The binder covers a mostly helical surface on its target, a DUF1330 domain-containing protein from Pseudomonadota. Two helical stretches, distant in sequence, form this face, mixing acidic and basic side chains with aromatic and aliphatic ones, and a neighbouring loop adds an arginine. The binder is a 125-residue nanobody, numbered sequentially rather than by an antibody scheme.

Target sequence: MHLIEILLPLRDADGEAFPAEYYDDLAQHLTDKFGGVTSFLRAPAEGRWHGGGATQREDIAVMEVMARSFDREWWAALKNELTAKFRQEELIVRCQMVELL

Starting nanobody: EVQLLESGGGLVQPGGSLRLSCAASGRTSSDKAMGWFRQAPGKGREFVATIYLGTGLTYYGDSVKGRFTISRDNSKNTAYLQMNSLRAEDTAVYYCAAAKEYSKDWDPPSVWDYWGQGTQVTVSS

All structures and binding effects described here are computed, and only experiments could confirm them. Each trial makes one or two swaps in the parent, meaning the best nanobody design up to that point, and is compared with it.

## Trial 1: L57V and Y59R

L57V shortens a CDR2 leucine that rests against target His29, and Y59R replaces a tyrosine lying along target Lys85. Predicted binding is much weaker, and the parent is kept. The variant cannot be placed reliably on the target, so its contacts are unknown. An arginine beside Lys85 could be repelled, although this trial alone cannot separate the swaps.

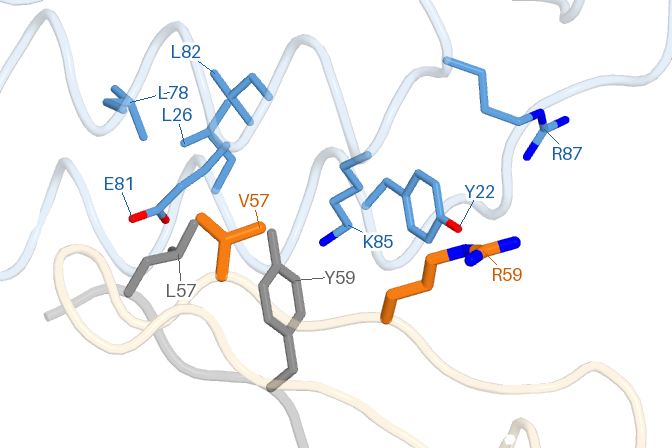
L57V and Y59R near target Leu78, Glu81, Leu82 and Lys85, with old side chains in gray, new ones in orange and target residues in blue. Throughout, dashed lines are the polar contacts of just the one model drawn; a bond that most other predictions lack is treated as absent in the text.

## Trial 2: D31I

Binder Asp31, in CDR1, has no lasting contact with the target, and D31I makes it hydrophobic. Predicted binding is essentially unchanged, and the swap is not adopted. The isoleucine finds no partner either. Elsewhere, a salt bridge between binder Lys65 and target Asp25 disappears, which suggests that this framework contact contributes little.

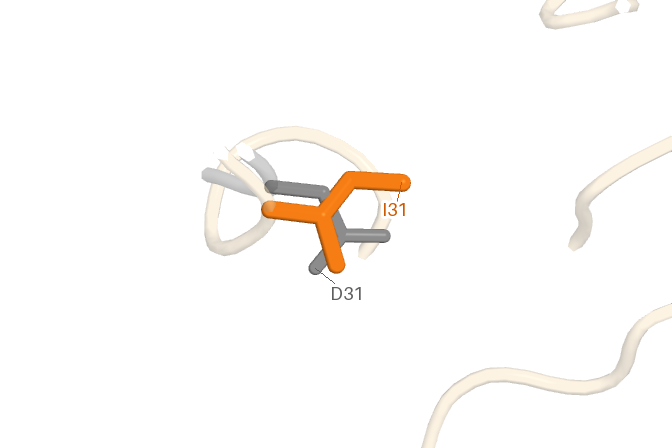
D31I, with no target residue near enough to be drawn.

## Trial 3: S103N

S103N puts an amide in place of a CDR3 serine that only grazes target Ala84. The variant is predicted to bind about as well as the parent, which stays. Asparagine grazes the same alanine. Binder Gly54 and Thr55 gain backbone hydrogen bonds to target Glu81, and binder Leu57 meets target Leu82. In the binder's framework, Lys65 loses its salt bridge, while Asp62 no longer sits near the like charge of target Glu21. These shifts appear to be minor or to cancel.

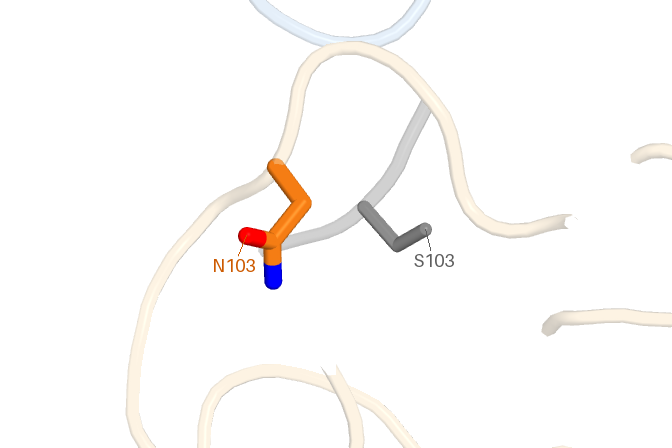
S103N, with no target residue within drawing range.

## Trial 4: Y52D

Binder Tyr52, in CDR2, lies against target Glu81, and Y52D exchanges it for a short acid. The result is much weaker predicted binding, with no dependable model of the complex. The swap probably costs twice, removing a broad packing surface and bringing a negative charge toward the glutamate.

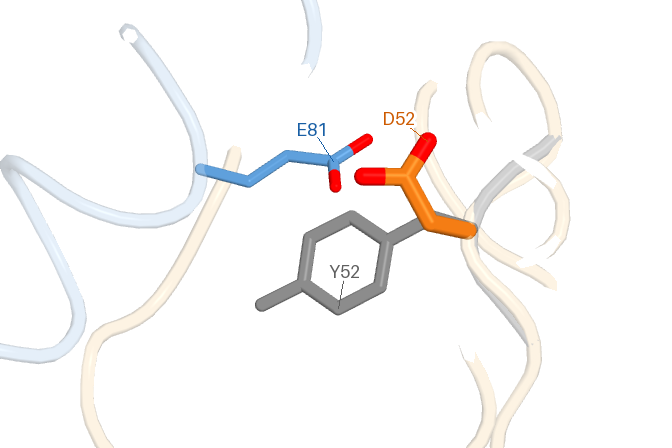
Y52D beside target Glu81, with the variant overlaid on the parent's pose.

## Trial 5: L57Y and Y102L

L57Y enlarges the residue touching target His29, while Y102L removes a CDR3 ring that covers target Asn80 and Glu81. Together they weaken predicted binding. The bound arrangement is uncertain. Crowding at binder position 57, lost aromatic packing at 102, or both could be responsible.

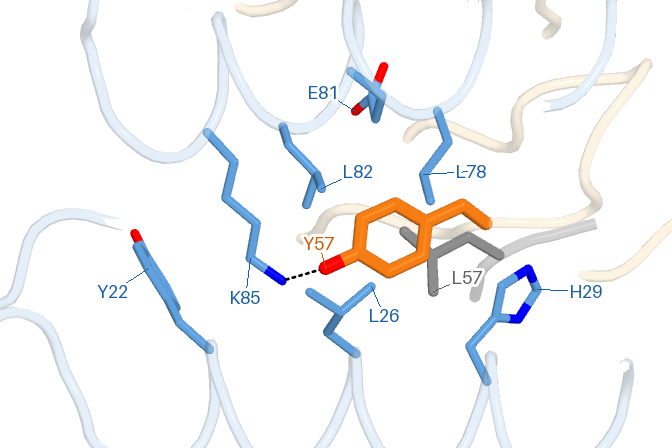
L57Y among target residues including Leu26, His29, Leu78 and Leu82.

## Trial 6: L57V

L57V now appears alone, trimming the leucine beside target His29 by one carbon. Predicted binding holds level, and the parent is retained. Valine still packs against His29, although binder Thr55 loses its backbone hydrogen bond to that residue. Since valine is tolerated, the large loss in trial 1 probably comes from Y59R or from the combination.

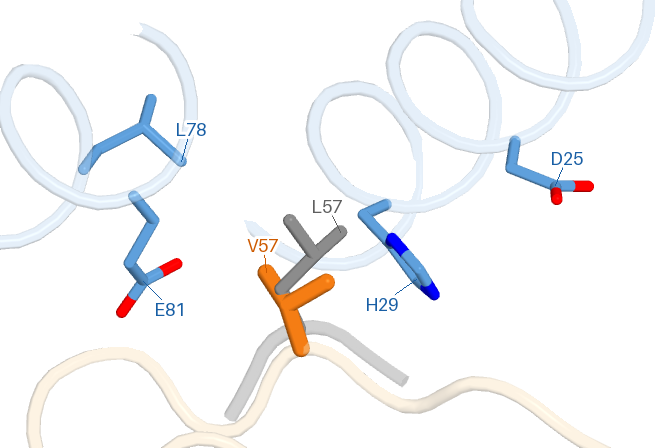
L57V with target Asp25, His29, Leu78 and Glu81.

## Trial 7: T55L and K104M

T55L replaces a closely held CDR2 threonine. It nestles against target Trp74, Ala77, Leu78 and Glu81, hydrogen bonds to that glutamate, and makes backbone hydrogen bonds with target His29 and Trp74. K104M neutralizes a CDR3 lysine that touches the similarly charged target Arg87. Predicted binding is far weaker for the pair, and no trustworthy interface emerges. Methionine should relieve charge repulsion, so the bulkier leucine, which lacks a hydroxyl, is the likelier cause, though neither swap is isolated.

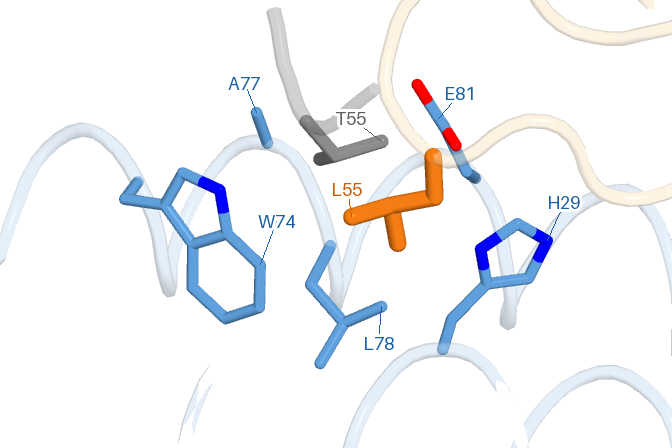
T55L amid target His29, Trp74, Ala77, Leu78 and Glu81.

## Trial 8: L57G and S103I

L57G removes the side chain that meets target His29, and S103I places a branched hydrocarbon where serine brushes target Ala84. This variant has weaker predicted binding, and its position on the target is unresolved. Glycine may give up packing that both leucine and valine supply, but an effect of the isoleucine cannot be excluded.

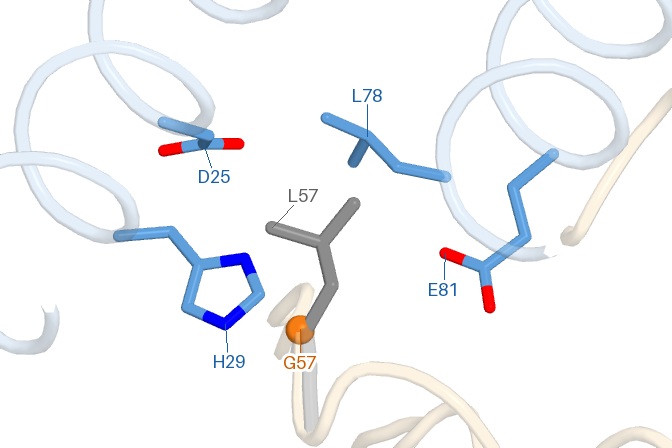
L57G with target Asp25, His29, Leu78 and Glu81.

## Trial 9: Y52G and Y102R

Y52G and Y102R replace the two tyrosines that contact target Glu81, the second of which also reaches target Asn80. Predicted binding weakens sharply, and new contacts cannot be assigned. Arginine could in principle pair with the glutamate, but that possibility does not seem to make up for losing both rings.

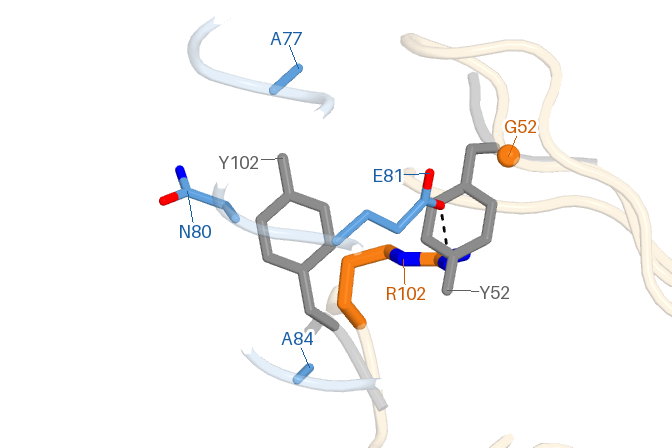
Y102R and Y52G near target Ala77, Asn80, Glu81 and Ala84.

## Trial 10: G56T and K104D

G56T adds a branched side chain to a CDR2 glycine in marginal contact with target His29, and K104D reverses the charge next to target Arg87. The pair is predicted to bind more weakly than the parent, with no settled orientation. Aspartate should suit an arginine neighbour electrostatically, so threonine may be disturbing CDR2. Alternatively, the short acid may lose the packing that lysine provides.

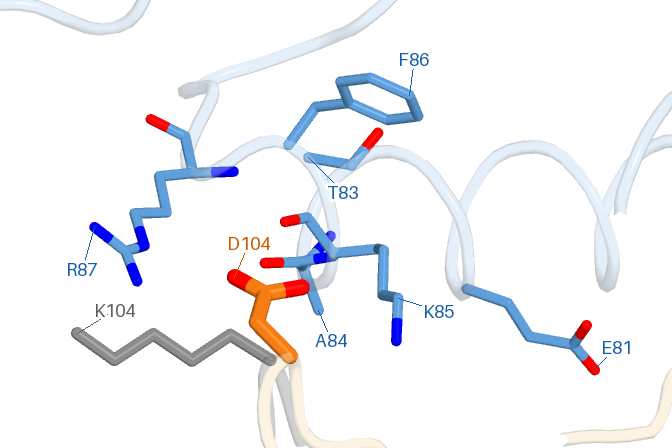
K104D overlaid on the parent's pose, near target residues including Ala84, Lys85 and Arg87.

## Trial 11: G54P

Binder Gly54, in CDR2, just reaches target Trp74, and G54P replaces it with proline. Weaker predicted binding follows. The modelled complex is too uncertain to read, but proline restricts the backbone and removes an amide hydrogen, either of which could unsettle the adjacent binder Thr55.

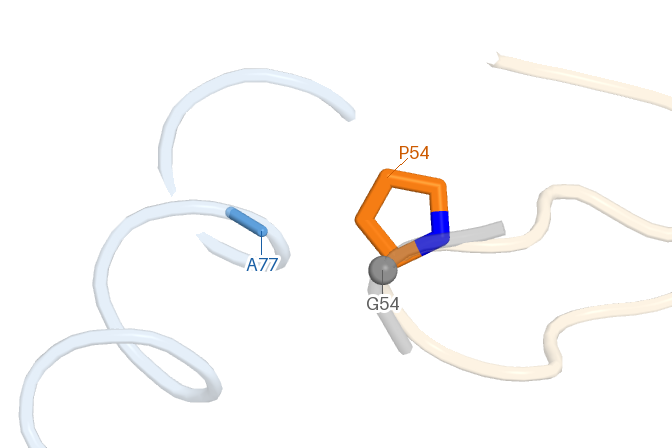
G54P beside target Ala77.

## Trial 12: L57K and Y59V

L57K introduces a positive charge where leucine touches target His29, and Y59V shrinks the residue lying along target Lys85. Predicted binding is much weaker, and the variant has no reliable placement. Either swap could remove useful packing. Both trials that replace binder Tyr59 show large losses, which hints that its ring matters without establishing it.

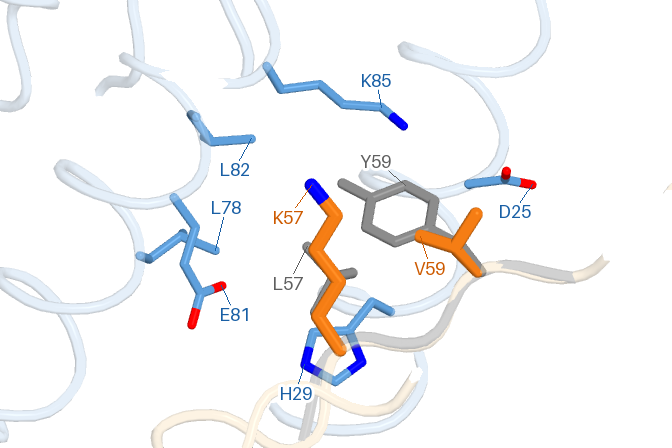
L57K and Y59V overlaid on the parent's pose, with target residues including His29, Leu78, Leu82 and Lys85.

## Trial 13: Y52H

Y52H substitutes a smaller, more polar ring for the tyrosine against target Glu81. Relative to the parent, predicted binding is weaker. Histidine's contacts cannot be determined, but the loss is milder than with aspartate, consistent with a site that prefers a broad aromatic surface and disfavors negative charge.

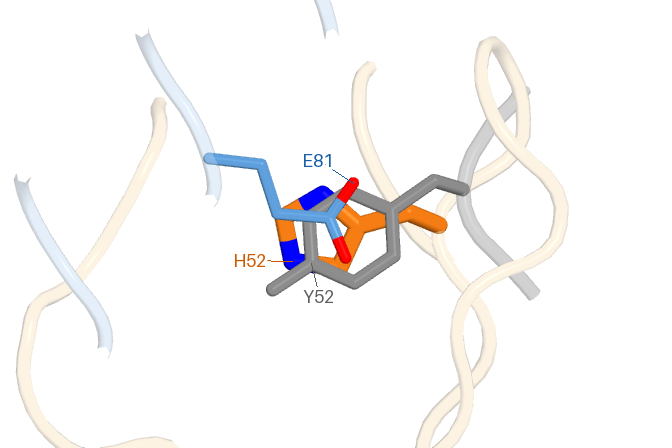
Y52H beside target Glu81.

## Trial 14: G56K

G56K puts a long, charged side chain on the glycine that skims target His29. The swap weakens predicted binding and leaves the docking geometry in doubt. Taken with trial 10, this suggests that binder position 56 has little room, or needs a backbone shape that glycine adopts most easily.

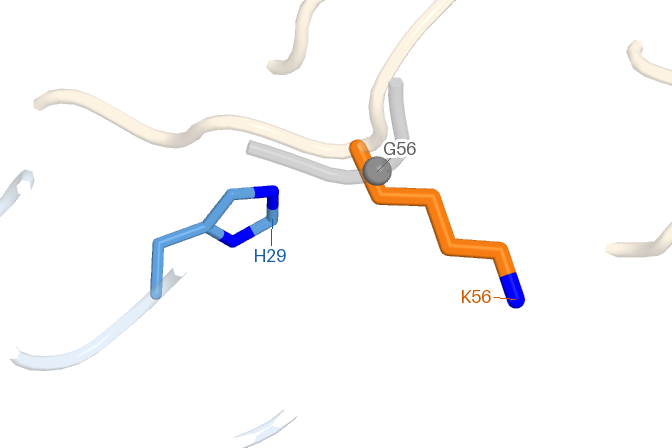
G56K beside target His29.

## Trial 15: T55K

T55K changes only the threonine that sits among target Trp74, Ala77 and Leu78 and hydrogen bonds to target Glu81. Predicted binding becomes far weaker, and no credible bound structure is obtained. Despite the nearby acid, lysine is probably too long and too charged for this largely nonpolar niche. A size limit would also fit the leucine variant in trial 7.

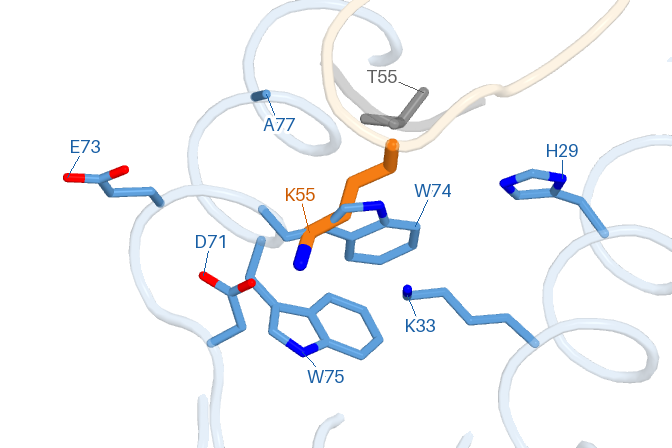
T55K overlaid on the parent's pose, near target residues including His29, Glu73, Trp74 and Ala77.

## Trial 16: K104P

K104P puts proline in place of the CDR3 lysine that lies against target Arg87, positive charge beside positive charge. Predicted binding is much stronger, and this variant becomes the parent. Binder Pro104 keeps contact with Arg87 and gains both packing and a backbone hydrogen bond with target Lys85. Relief of repulsion probably helps, and the ring may also hold CDR3 in a suitable shape. Methionine and aspartate remove the positive charge too, but their accompanying swaps prevent a clean comparison.

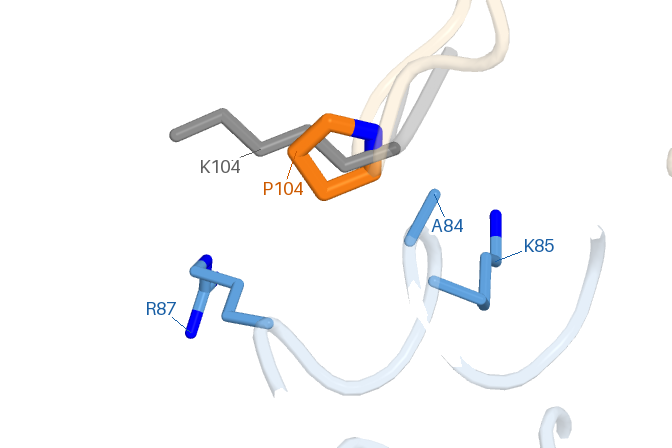
K104P with target Ala84, Lys85 and Arg87.

## Trial 17: T58P

In the parent now carrying Pro104, T58P replaces a CDR2 threonine that has only glancing contact with target Asp25. The outcome is much weaker predicted binding, without a well-defined complex, and the swap is dropped. So slight a contact does not explain the loss. Proline may instead distort the backbone that positions binder Leu57 and Tyr59.

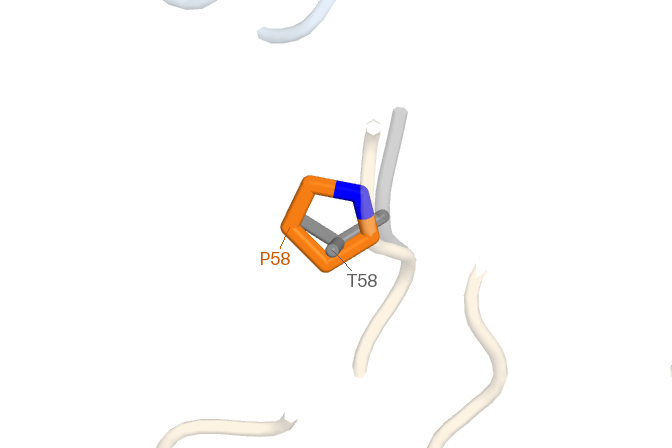
T58P overlaid on the parent's pose, with no target residue close enough to show.

## Trial 18: S30G and G54I

S30G alters a CDR1 serine with no persistent target contact, and G54I adds a hydrophobic side chain where glycine lightly touches target Trp74, Ala77 and Glu81. Predicted binding is stronger, and both swaps are carried forward. Binder Ile54 packs against Trp74 and Ala77 of the target, while binder Gly30 has no steady partner. The added nonpolar contact is a plausible explanation, but the swaps are not tested separately, and an indirect effect through CDR1 remains possible.

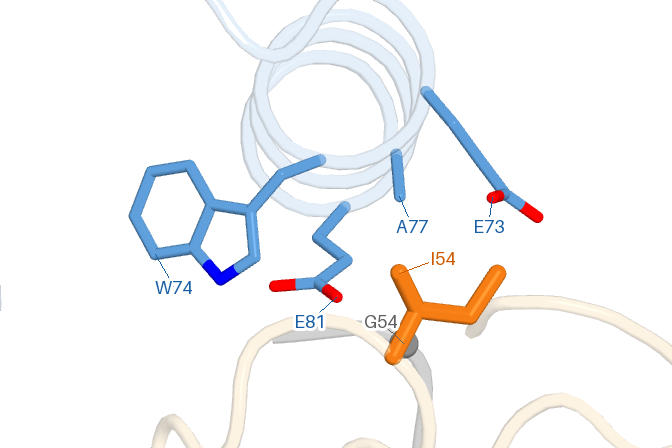
G54I with target Glu73, Trp74, Ala77 and Glu81.

## The resulting design

The best design overall carries S30G, G54I and K104P. Its predicted binding is much stronger than that of the starting nanobody, and its interface is modelled with confidence.

Final nanobody: EVQLLESGGGLVQPGGSLRLSCAASGRTSGDKAMGWFRQAPGKGREFVATIYLITGLTYYGDSVKGRFTISRDNSKNTAYLQMNSLRAEDTAVYYCAAAKEYSPDWDPPSVWDYWGQGTQVTVSS

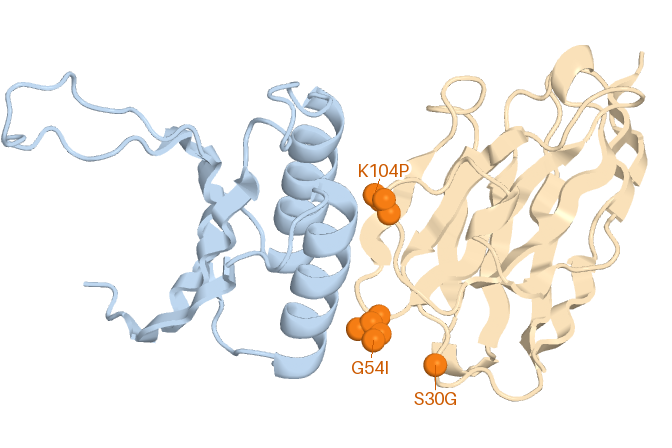
The whole final complex, with the target in pale blue, the binder in pale orange and the changes S30G, G54I and K104P as orange spheres.

## What this target wants from a binder

The predictions favor an interface carried by CDR2 and CDR3. At its centre, a small threonine at binder position 55 fits among target Trp74, Ala77 and Leu78 while hydrogen bonding to target Glu81. Tyrosine is preferred at binder position 52, against the same glutamate, and either leucine or valine serves at 57, against target His29. Binder Tyr59 and Tyr102 cover target Lys85 and the Asn80–Glu81 pair, respectively, and seem worth keeping, although the evidence comes only from paired swaps. The same caution applies to isoleucine at binder position 54, which extends the packing over target Trp74 and Ala77. Facing the basic edge formed by target Lys85 and Arg87, an uncharged, rigid proline at binder position 104 is strongly favored over lysine.

Within the binder, the predictions argue against an acid or a smaller ring at 52, a long or charged side chain at 55, replacing Gly56, and proline at 54 or 58. The single swaps tried at 31 and 103, where target contact is absent or marginal, make little difference to predicted binding.